# An antibody Fv against very short patch repair endonuclease

The starting design is an antibody Fv that sits across a helix and neighbouring loops of very short patch repair endonuclease, a bacterial DNA repair enzyme.

Target sequence: MADKFCPEKRSQIMANIKGRNTAPERLVKSCLRRLKRKYRSNVQTLEGKPDILLVEQKKLIFVHGCFWHGHNGCQRATRPKTNREFWEKKITGNIERDKRCIRSLRQDGWSVLVVWQCQTKDINLLQKRLSRFIMR

Starting design: VH: EVQLVQSGAEVKKPGSSVKVSCKASGGSVIYRSLSWVRQAPGQGLEWMGVITLSLRITNYAQKFQGRVTITADESTSTAYMELSSLRSEDTAVYYCARRVRLPNGRKSYYWGQGTLVTVSS VL: NFMLTQPHSVSESPGKTVTISCTRSSGSIGDELVQWYQQRPGSAPTTVIYEDSYRASGVPDRFSGSIDSSSNSASLTISGLKTEDEADYYCQSGDQILRSRVFGGGTKLTVL

Modelled complex:
Amino acid sequence: MADKFCPEKRSQIMANIKGRNTAPERLVKSCLRRLKRKYRSNVQTLEGKPDILLVEQKKLIFVHGCFWHGHNGCQRATRPKTNREFWEKKITGNIERDKRCIRSLRQDGWSVLVVWQCQTKDINLLQKRLSRFIMR
Amino acid sequence: EVQLVQSGAEVKKPGSSVKVSCKASGGSVIYRSLSWVRQAPGQGLEWMGVITLSLRITNYAQKFQGRVTITADESTSTAYMELSSLRSEDTAVYYCARRVRLPNGRKSYYWGQGTLVTVSS
Amino acid sequence: NFMLTQPHSVSESPGKTVTISCTRSSGSIGDELVQWYQQRPGSAPTTVIYEDSYRASGVPDRFSGSIDSSSNSASLTISGLKTEDEADYYCQSGDQILRSRVFGGGTKLTVL
Repeated sequence: MADKFCPEKRSQIMANIKGRNTAPERLVKSCLRRLKRKYRSNVQTLEGKPDILLVEQKKLIFVHGCFWHGHNGCQRATRPKTNREFWEKKITGNIERDKRCIRSLRQDGWSVLVVWQCQTKDINLLQKRLSRFIMR
Repeated sequence: EVQLVQSGAEVKKPGSSVKVSCKASGGSVIYRSLSWVRQAPGQGLEWMGVITLSLRITNYAQKFQGRVTITADESTSTAYMELSSLRSEDTAVYYCARRVRLPNGRKSYYWGQGTLVTVSS
Repeated sequence: NFMLTQPHSVSESPGKTVTISCTRSSGSIGDELVQWYQQRPGSAPTTVIYEDSYRASGVPDRFSGSIDSSSNSASLTISGLKTEDEADYYCQSGDQILRSRVFGGGTKLTVL
């Protein structure tokens, strides 16, 4: 709550926070530690700045907020009714940028997983998802 | 303007190894990744692998896994590609290529001049 | 594994338009980014189109790239042909399974 800033300032604050250890990101890292996997976070030198690098596996993980990155079919990604043109353009642009970025990383030989915010709710399912990605 | 300058042509015997260098010079360009691509005489282009320079992490094409080693020395702005257990079909021109993100968000691609490696007995 | 198939050669007169196709044998052309490279004889390749349709820096706007999902192909279109456009042209896409790059066989463009 505490949305005591104008929309522009609120947006700035959220952007500054997103590149840092978010709650969904912390859950992913907790699962990786339980799986005994070494990782680096906040990989600033790669396209799209992946949230997590699995060093030994040469694999990348993005932890995406469902709204901001437009998780298809997700209730958390429902577009706001106000400012529809702005939000539709913004979210569509994010989706297209995300697609292009992930495809570019894969062409450089990276395996890439996107973990959506909503997929971190059940820690056991999250751990299964991560384990399958690591072994793949 | 960025230039990628490669080492000179080499003649090698089957079973030996070759190490080709690729030095970046000119301009203010931040390395992101550097690829190696080869071209046999009269043939098309073939991707060999890539190094992510800031992490020194490599990814190789399956065909070359176990024979190719890509390294970099950031202090000299030089990348290297070493190909071992050479065969006559490894005769090719070897290119380094670099992709960079420009300040305007677009991407630019730079290629070295090529290094001919001839493998013959 | 998949192939990118290009015509071996195309030719056209100065001032005209040519289209070079790049057909993907399996998997969707739209699922992986396509690049186009130009290579003059005896020279290194240069990049003309990246990420399907973006022109590389310094490339004239008469060069354009496009994707056609119905034919599972990419195209490089060069309008207002000039004699300096005579070169070999290669498309390139990704192999999602092997996470590597795959080149087409190349197309020799002759400007007559």

Binder residues are marked HC (heavy chain) or LC (light chain), and unmarked residues belong to the target. Numbering is sequential along each chain.

The light chain covers the helical residues Arg100, Arg103, Ser104 and Gln107. CDR-H2 lies against Leu46, Lys58 and Trp110, while basic side chains of CDR-H3 and CDR-L3 meet the acidic Glu47 and Asp108.

Each step makes swaps in the parent, the best design so far. All structures and changes in binding are computed, not measured.

## Step 1: LC Glu51Ala/Tyr54Gln

This pair scores far below the parent and is dropped. LC Glu51 forms a salt bridge with Arg100, and LC Tyr54 lies against the same arginine and hydrogen-bonds to it. Neither replacement keeps a steady contact, so releasing Arg100 is the likely cost, although contacts with Gln107 and Asp108 also disappear.

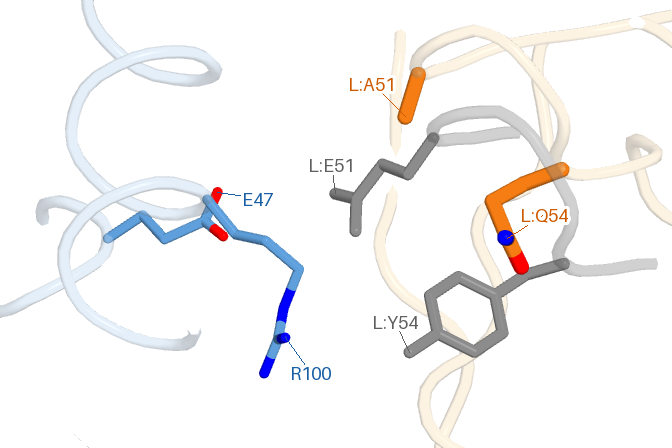
LC Glu51Ala/Tyr54Gln near Glu47 and Arg100, with old side chains gray, new ones orange and target residues blue. Here and below, any dashes link polar atoms that lie close in one sampled model; only those that persist from model to model count as bonds in the text.

## Step 2: LC Asp31Tyr/Gln35Tyr

Predicted binding is essentially unchanged, and the parent stays. LC Tyr31 only grazes Arg103 and Arg106, without the aspartate's backbone hydrogen bond to Arg103. LC Tyr35 trades a hydrogen bond to Gln107 for packing. New contacts from HC Arg99 to Ser104 and Gln107 may offset the losses.

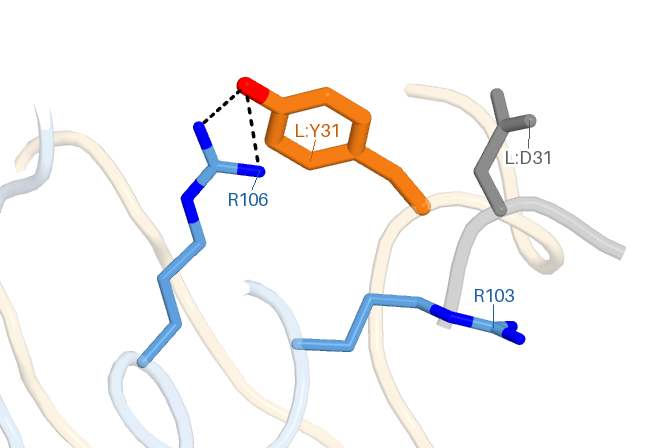
LC Asp31Tyr beside Arg103 and Arg106.

## Step 3: LC Glu32Gln/Arg99Tyr

Together these swaps are predicted to weaken binding. LC position 32 remains at the fringe of the interface. LC Tyr99 rests against Arg106, Gly109 and Trp110 but lacks the arginine's hydrogen bond to Ser111, and LC Gln92 loses its bond to Gln107. The added packing apparently does not repay the polar losses.

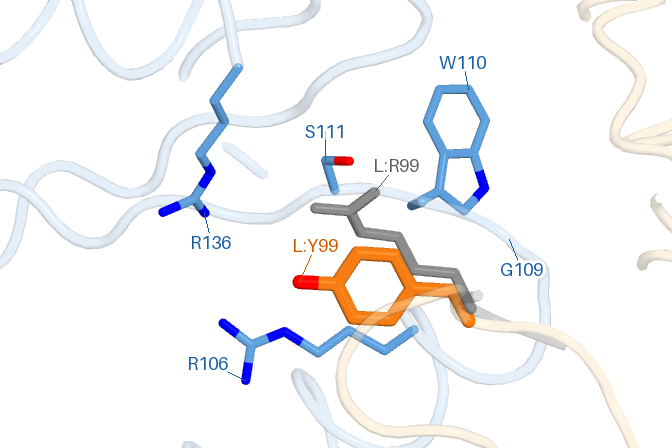
LC Arg99Tyr with Arg106, Gly109, Trp110 and Ser111.

## Step 4: HC Thr52Ile/Arg99Ser

The variant scores below the parent. HC Ile52 keeps the contact with Trp110 and adds Leu46, but HC Ser99, short and neutral, gives up salt bridges to both Glu47 and Asp108. That loss is the more plausible cause, though neither swap is tested alone.

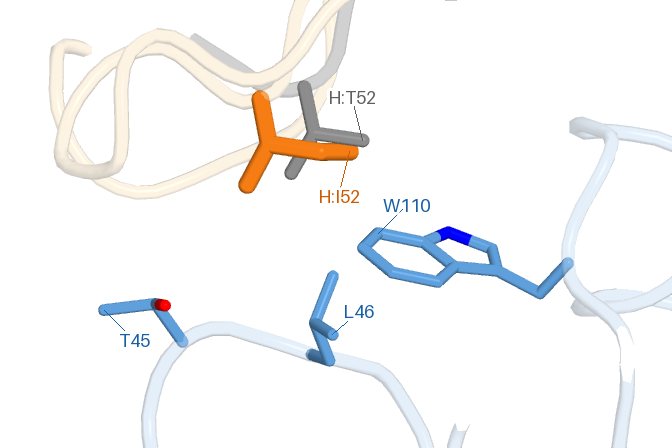
HC Thr52Ile among Thr45, Leu46 and Trp110.

## Step 5: HC Arg99Gln/Lys107Arg

Binding is again predicted to weaken. HC Arg107 preserves the lysine's salt bridge to Glu47, whereas HC Gln99 merely brushes Ser104 and Asp108. Two different neutral replacements now suggest that this acidic patch favors a positive charge at HC position 99.

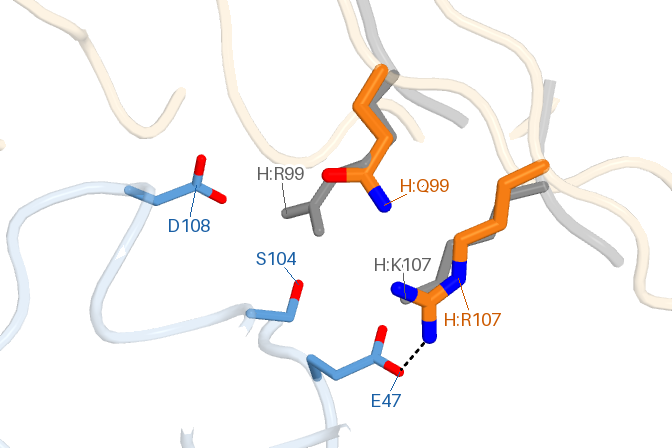
HC Arg99Gln/Lys107Arg facing Glu47, Ser104 and Asp108.

## Step 6: HC Arg101Leu/LC Gln96Ala

This design scores above the parent, and both swaps are carried forward. HC Arg101 has no steady partner, but the leucine settles against Glu47. LC Ala96 gives up only a glancing contact with Arg106. Elsewhere, HC Tyr31 now meets Leu46 and hydrogen-bonds to Asp108, so the gain may be partly indirect and cannot be assigned to either swap.

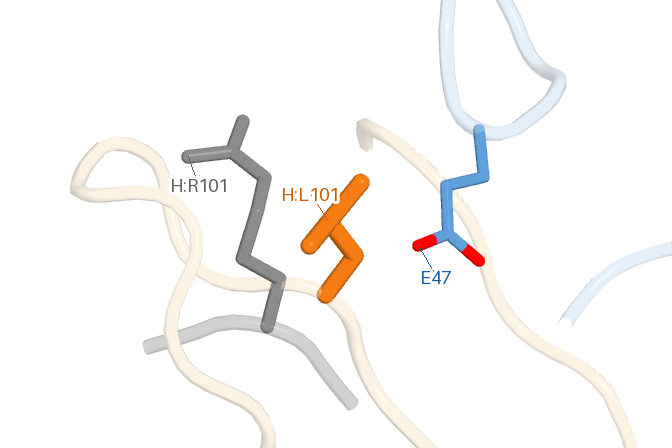
HC Arg101Leu next to Glu47.

## Step 7: LC Glu32Asp/Gly94Val

The pair is predicted to strengthen binding and joins the parent. Both old residues only skim Gln107. LC Asp32 forms a salt bridge with Arg106, while LC Val94 supplies a branched side chain against Arg106 and Gln107. The backbone of LC Asp31 also bonds to Arg106. This closer hold on the helix seems to outweigh a lost hydrogen bond from LC Gln35 to Gln107.

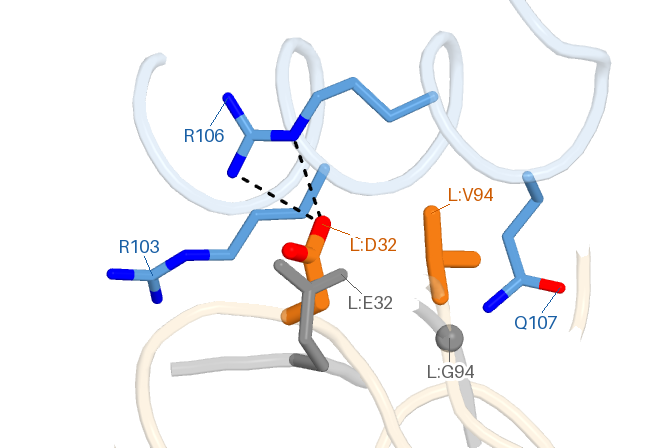
LC Glu32Asp/Gly94Val with Arg103, Arg106 and Gln107.

## Step 8: HC Tyr31Gly/LC Ala96Ser

The result scores level with the parent, which is retained. HC Gly31 loses the tyrosine's packing on Leu46 and its hydrogen bond to Asp108, and LC Ser96 is as peripheral as the alanine. The tyrosine contacts gained in step 6 therefore appear dispensable.

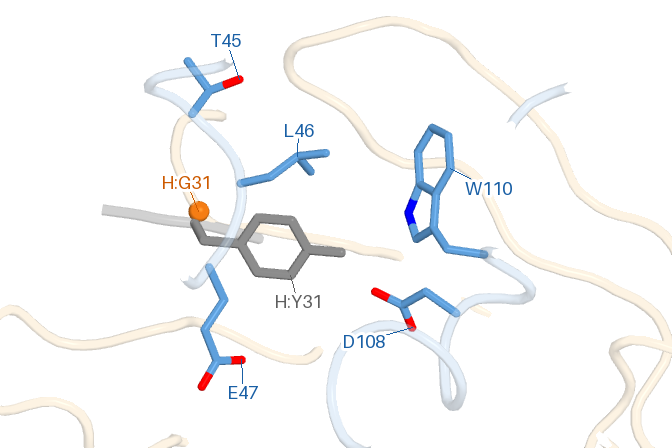
HC Tyr31Gly near Thr45, Leu46 and Asp108.

## Step 9: LC Asp32Ser/Arg99Tyr

This combination scores below the parent. LC Ser32 cannot keep the salt bridge to Arg106. LC Tyr99 packs along Gly109, Trp110 and Ser111 and bonds to the serine, but forfeits the arginine's hydrogen bonds to the backbones of Gln57, Lys58 and Gly109. Either loss could matter, and a single hydroxyl is a poor substitute for arginine's several donors.

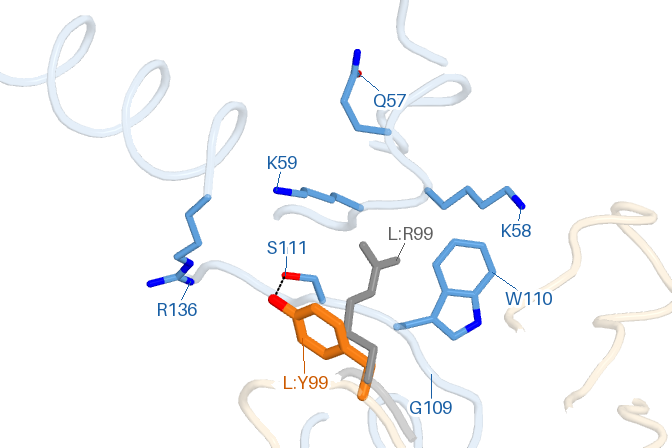
LC Arg99Tyr with Gln57, Lys58, Gly109, Trp110 and Ser111.

## Step 10: HC Ile57Val/LC Gln92Tyr

These swaps are predicted to weaken binding greatly. HC Val57 still touches Lys58 and Trp110 but no longer reaches Leu53. LC Tyr92 replaces a hydrogen bond to Gln107 with packing, and both LC Asp31 and LC Asp32 lose their bonds to Arg106. The bulky ring may disturb the light chain's fit on the helix, though the valine could share the blame.

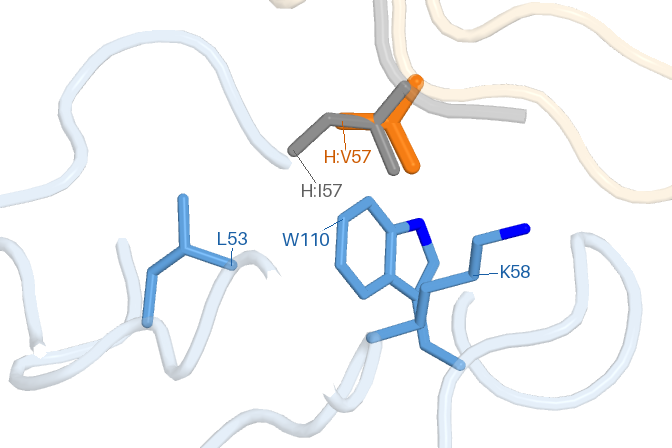
HC Ile57Val beside Leu53, Lys58 and Trp110.

## Step 11: LC Asp32Glu/Arg101Gln

The variant scores about the same as the parent and is not adopted. LC Glu32 maintains the salt bridge to Arg106. LC Gln101 loses the bridge to Asp108 but keeps the hydrogen bond to the backbone of Gln107, and LC Gln35 regains its bond to that residue. Charge at LC position 101 seems optional in this setting.

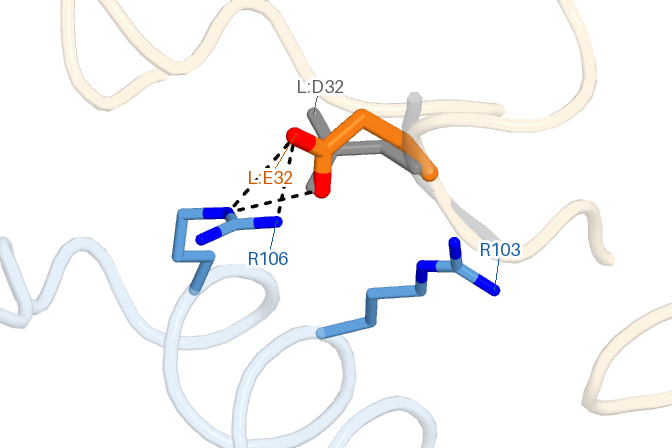
LC Asp32Glu near Arg103 and Arg106.

## Step 12: HC Ser54Gln/LC Tyr54Gln

Predicted binding holds steady, and the parent stands. HC Gln54 touches Thr45 without the serine's hydrogen bond, and LC Gln54 loses contact with Arg100. Tolerance of LC Tyr54Gln here points to LC Glu51Ala as the main liability in step 1, although the parents differ.

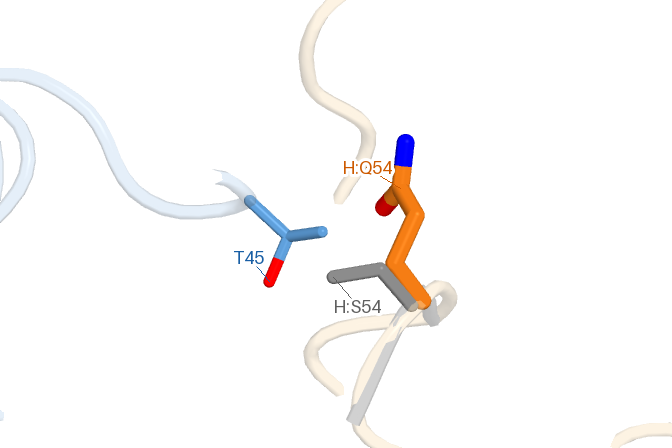
HC Ser54Gln next to Thr45.

## Step 13: HC Ile57Val/LC Arg101Tyr

Here the design scores below the parent. HC Val57 again falls short of Leu53. LC Tyr101 lies on Gln107 but loses both the salt bridge to Asp108 and the backbone hydrogen bond that glutamine preserves in step 11. The CDR-L1 bonds to Arg106 also vanish, leaving several possible causes.

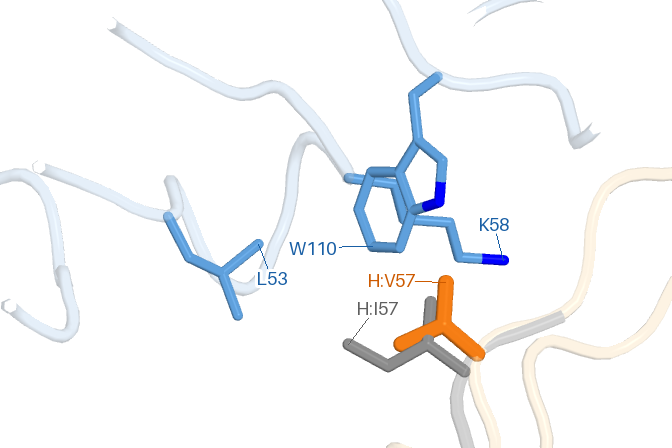
HC Ile57Val with Leu53, Lys58 and Trp110.

## Step 14: HC Val50His/Thr52Trp

The two larger side chains are predicted to weaken binding. HC His50 adds a hydrogen bond to the backbone of Asp108, and HC Trp52 spreads over Leu46, Asp108 and Trp110, without the threonine's bond to Trp110. Meanwhile HC Ser54 leaves Thr45 and HC Asn59 loses its bond to Asp108, suggesting that the bulk displaces CDR-H2.

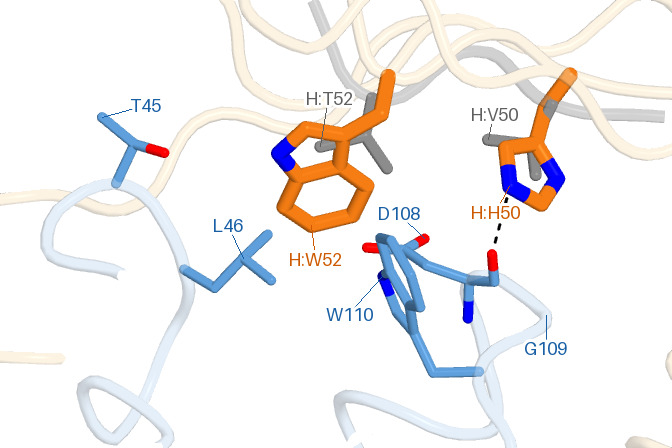
HC Val50His/Thr52Trp among Thr45, Leu46, Asp108 and Trp110.

## Step 15: HC Thr52Ala/Asn59Tyr

This pair scores on a par with the parent and is set aside. HC Ala52 loses the hydrogen bond and most contact with Trp110. HC Tyr59 stays on Gly109 without bonding to the backbone of Asp108. Neither hydrogen bond appears essential, which supports crowding as the explanation for step 14.

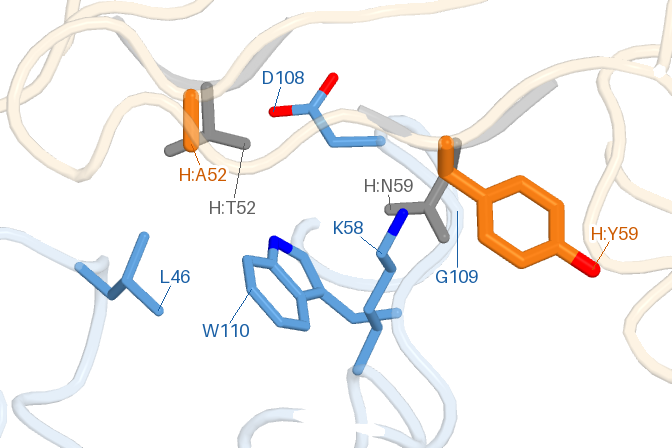
HC Thr52Ala/Asn59Tyr near Leu46, Asp108, Gly109 and Trp110.

## Step 16: HC Leu101Arg/LC Asp32Glu

Restoring these two starting residues leaves predicted binding about the same, and the parent is kept. HC Arg101 now rests on Glu47 as the leucine does, and LC Glu32 pairs with Arg106 as the aspartate does. By inference, LC Val94 may be the more important swap of step 7.

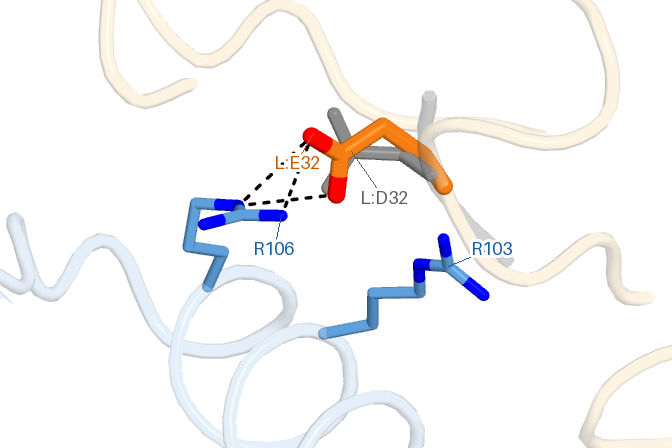
LC Asp32Glu alongside Arg103 and Arg106.

## Step 17: HC Thr52Leu/Ile57Trp

The variant scores below the parent. HC Leu52 gains contact with Asp108 but cannot hydrogen-bond to Trp110, and HC Trp57 exchanges Leu53 for Asp108 and Gly109. HC Asn59 loses its contacts with those two residues, and HC Ser54 its bond to Thr45. Larger side chains again seem to push their neighbours aside.

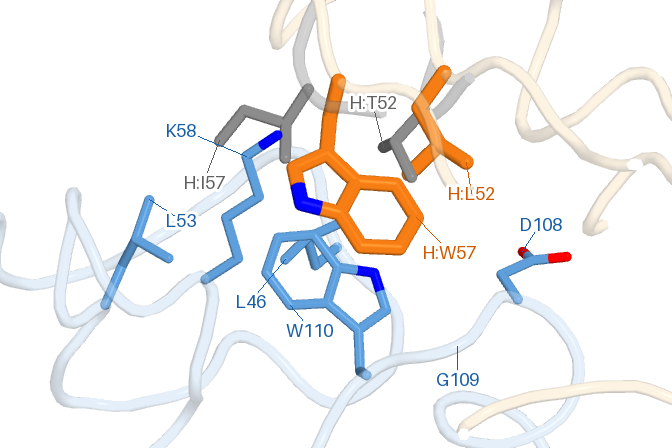
HC Thr52Leu/Ile57Trp with Leu53, Lys58, Asp108, Gly109 and Trp110.

## The resulting design

The best design is the parent formed in step 7, carrying HC Arg101Leu and LC Glu32Asp/Gly94Val/Gln96Ala. It scores far above the start, and its interface is predicted with confidence.

Final sequence: VH: EVQLVQSGAEVKKPGSSVKVSCKASGGSVIYRSLSWVRQAPGQGLEWMGVITLSLRITNYAQKFQGRVTITADESTSTAYMELSSLRSEDTAVYYCARRVLLPNGRKSYYWGQGTLVTVSS VL: NFMLTQPHSVSESPGKTVTISCTRSSGSIGDDLVQWYQQRPGSAPTTVIYEDSYRASGVPDRFSGSIDSSSNSASLTISGLKTEDEADYYCQSVDAILRSRVFGGGTKLTVL

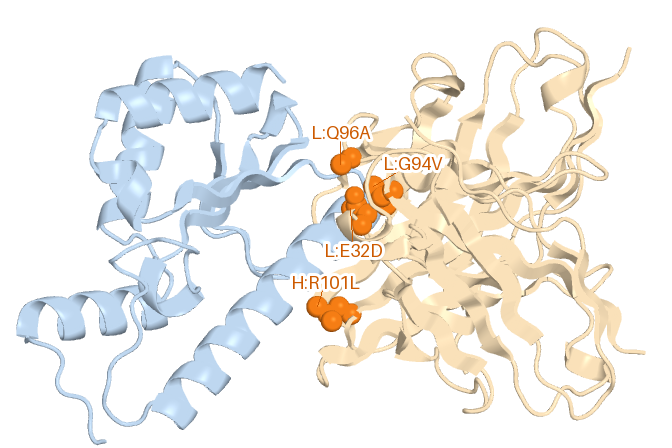
The whole final complex, with the target pale blue, the binder pale orange and side chains that differ from the start as orange spheres.

## What this target wants from a binder

Because the swaps come in pairs, preferences at single positions are inferences. Along the helix, the predictions favor complementary charges: LC Glu51 for Arg100, aspartate or glutamate at LC position 32 for Arg106, and HC Arg99 for Asp108. They also favor compact packing by LC Val94 on Arg106 and Gln107, and side chains that hydrogen-bond to Gln107 at LC positions 92 and 101.

Beside the helix, the surface formed by Leu46, Leu53 and Trp110 suits medium aliphatic residues such as HC Leu55 and HC Ile57, with a small residue at HC position 52. LC Arg99 supplies donors for the target backbone nearby.

The predictions disfavor neutral replacements for LC Glu51 or HC Arg99, tyrosine at LC positions 92, 99 or 101, shortening HC Ile57, and crowding CDR-H2 with larger side chains, even when these make new contacts.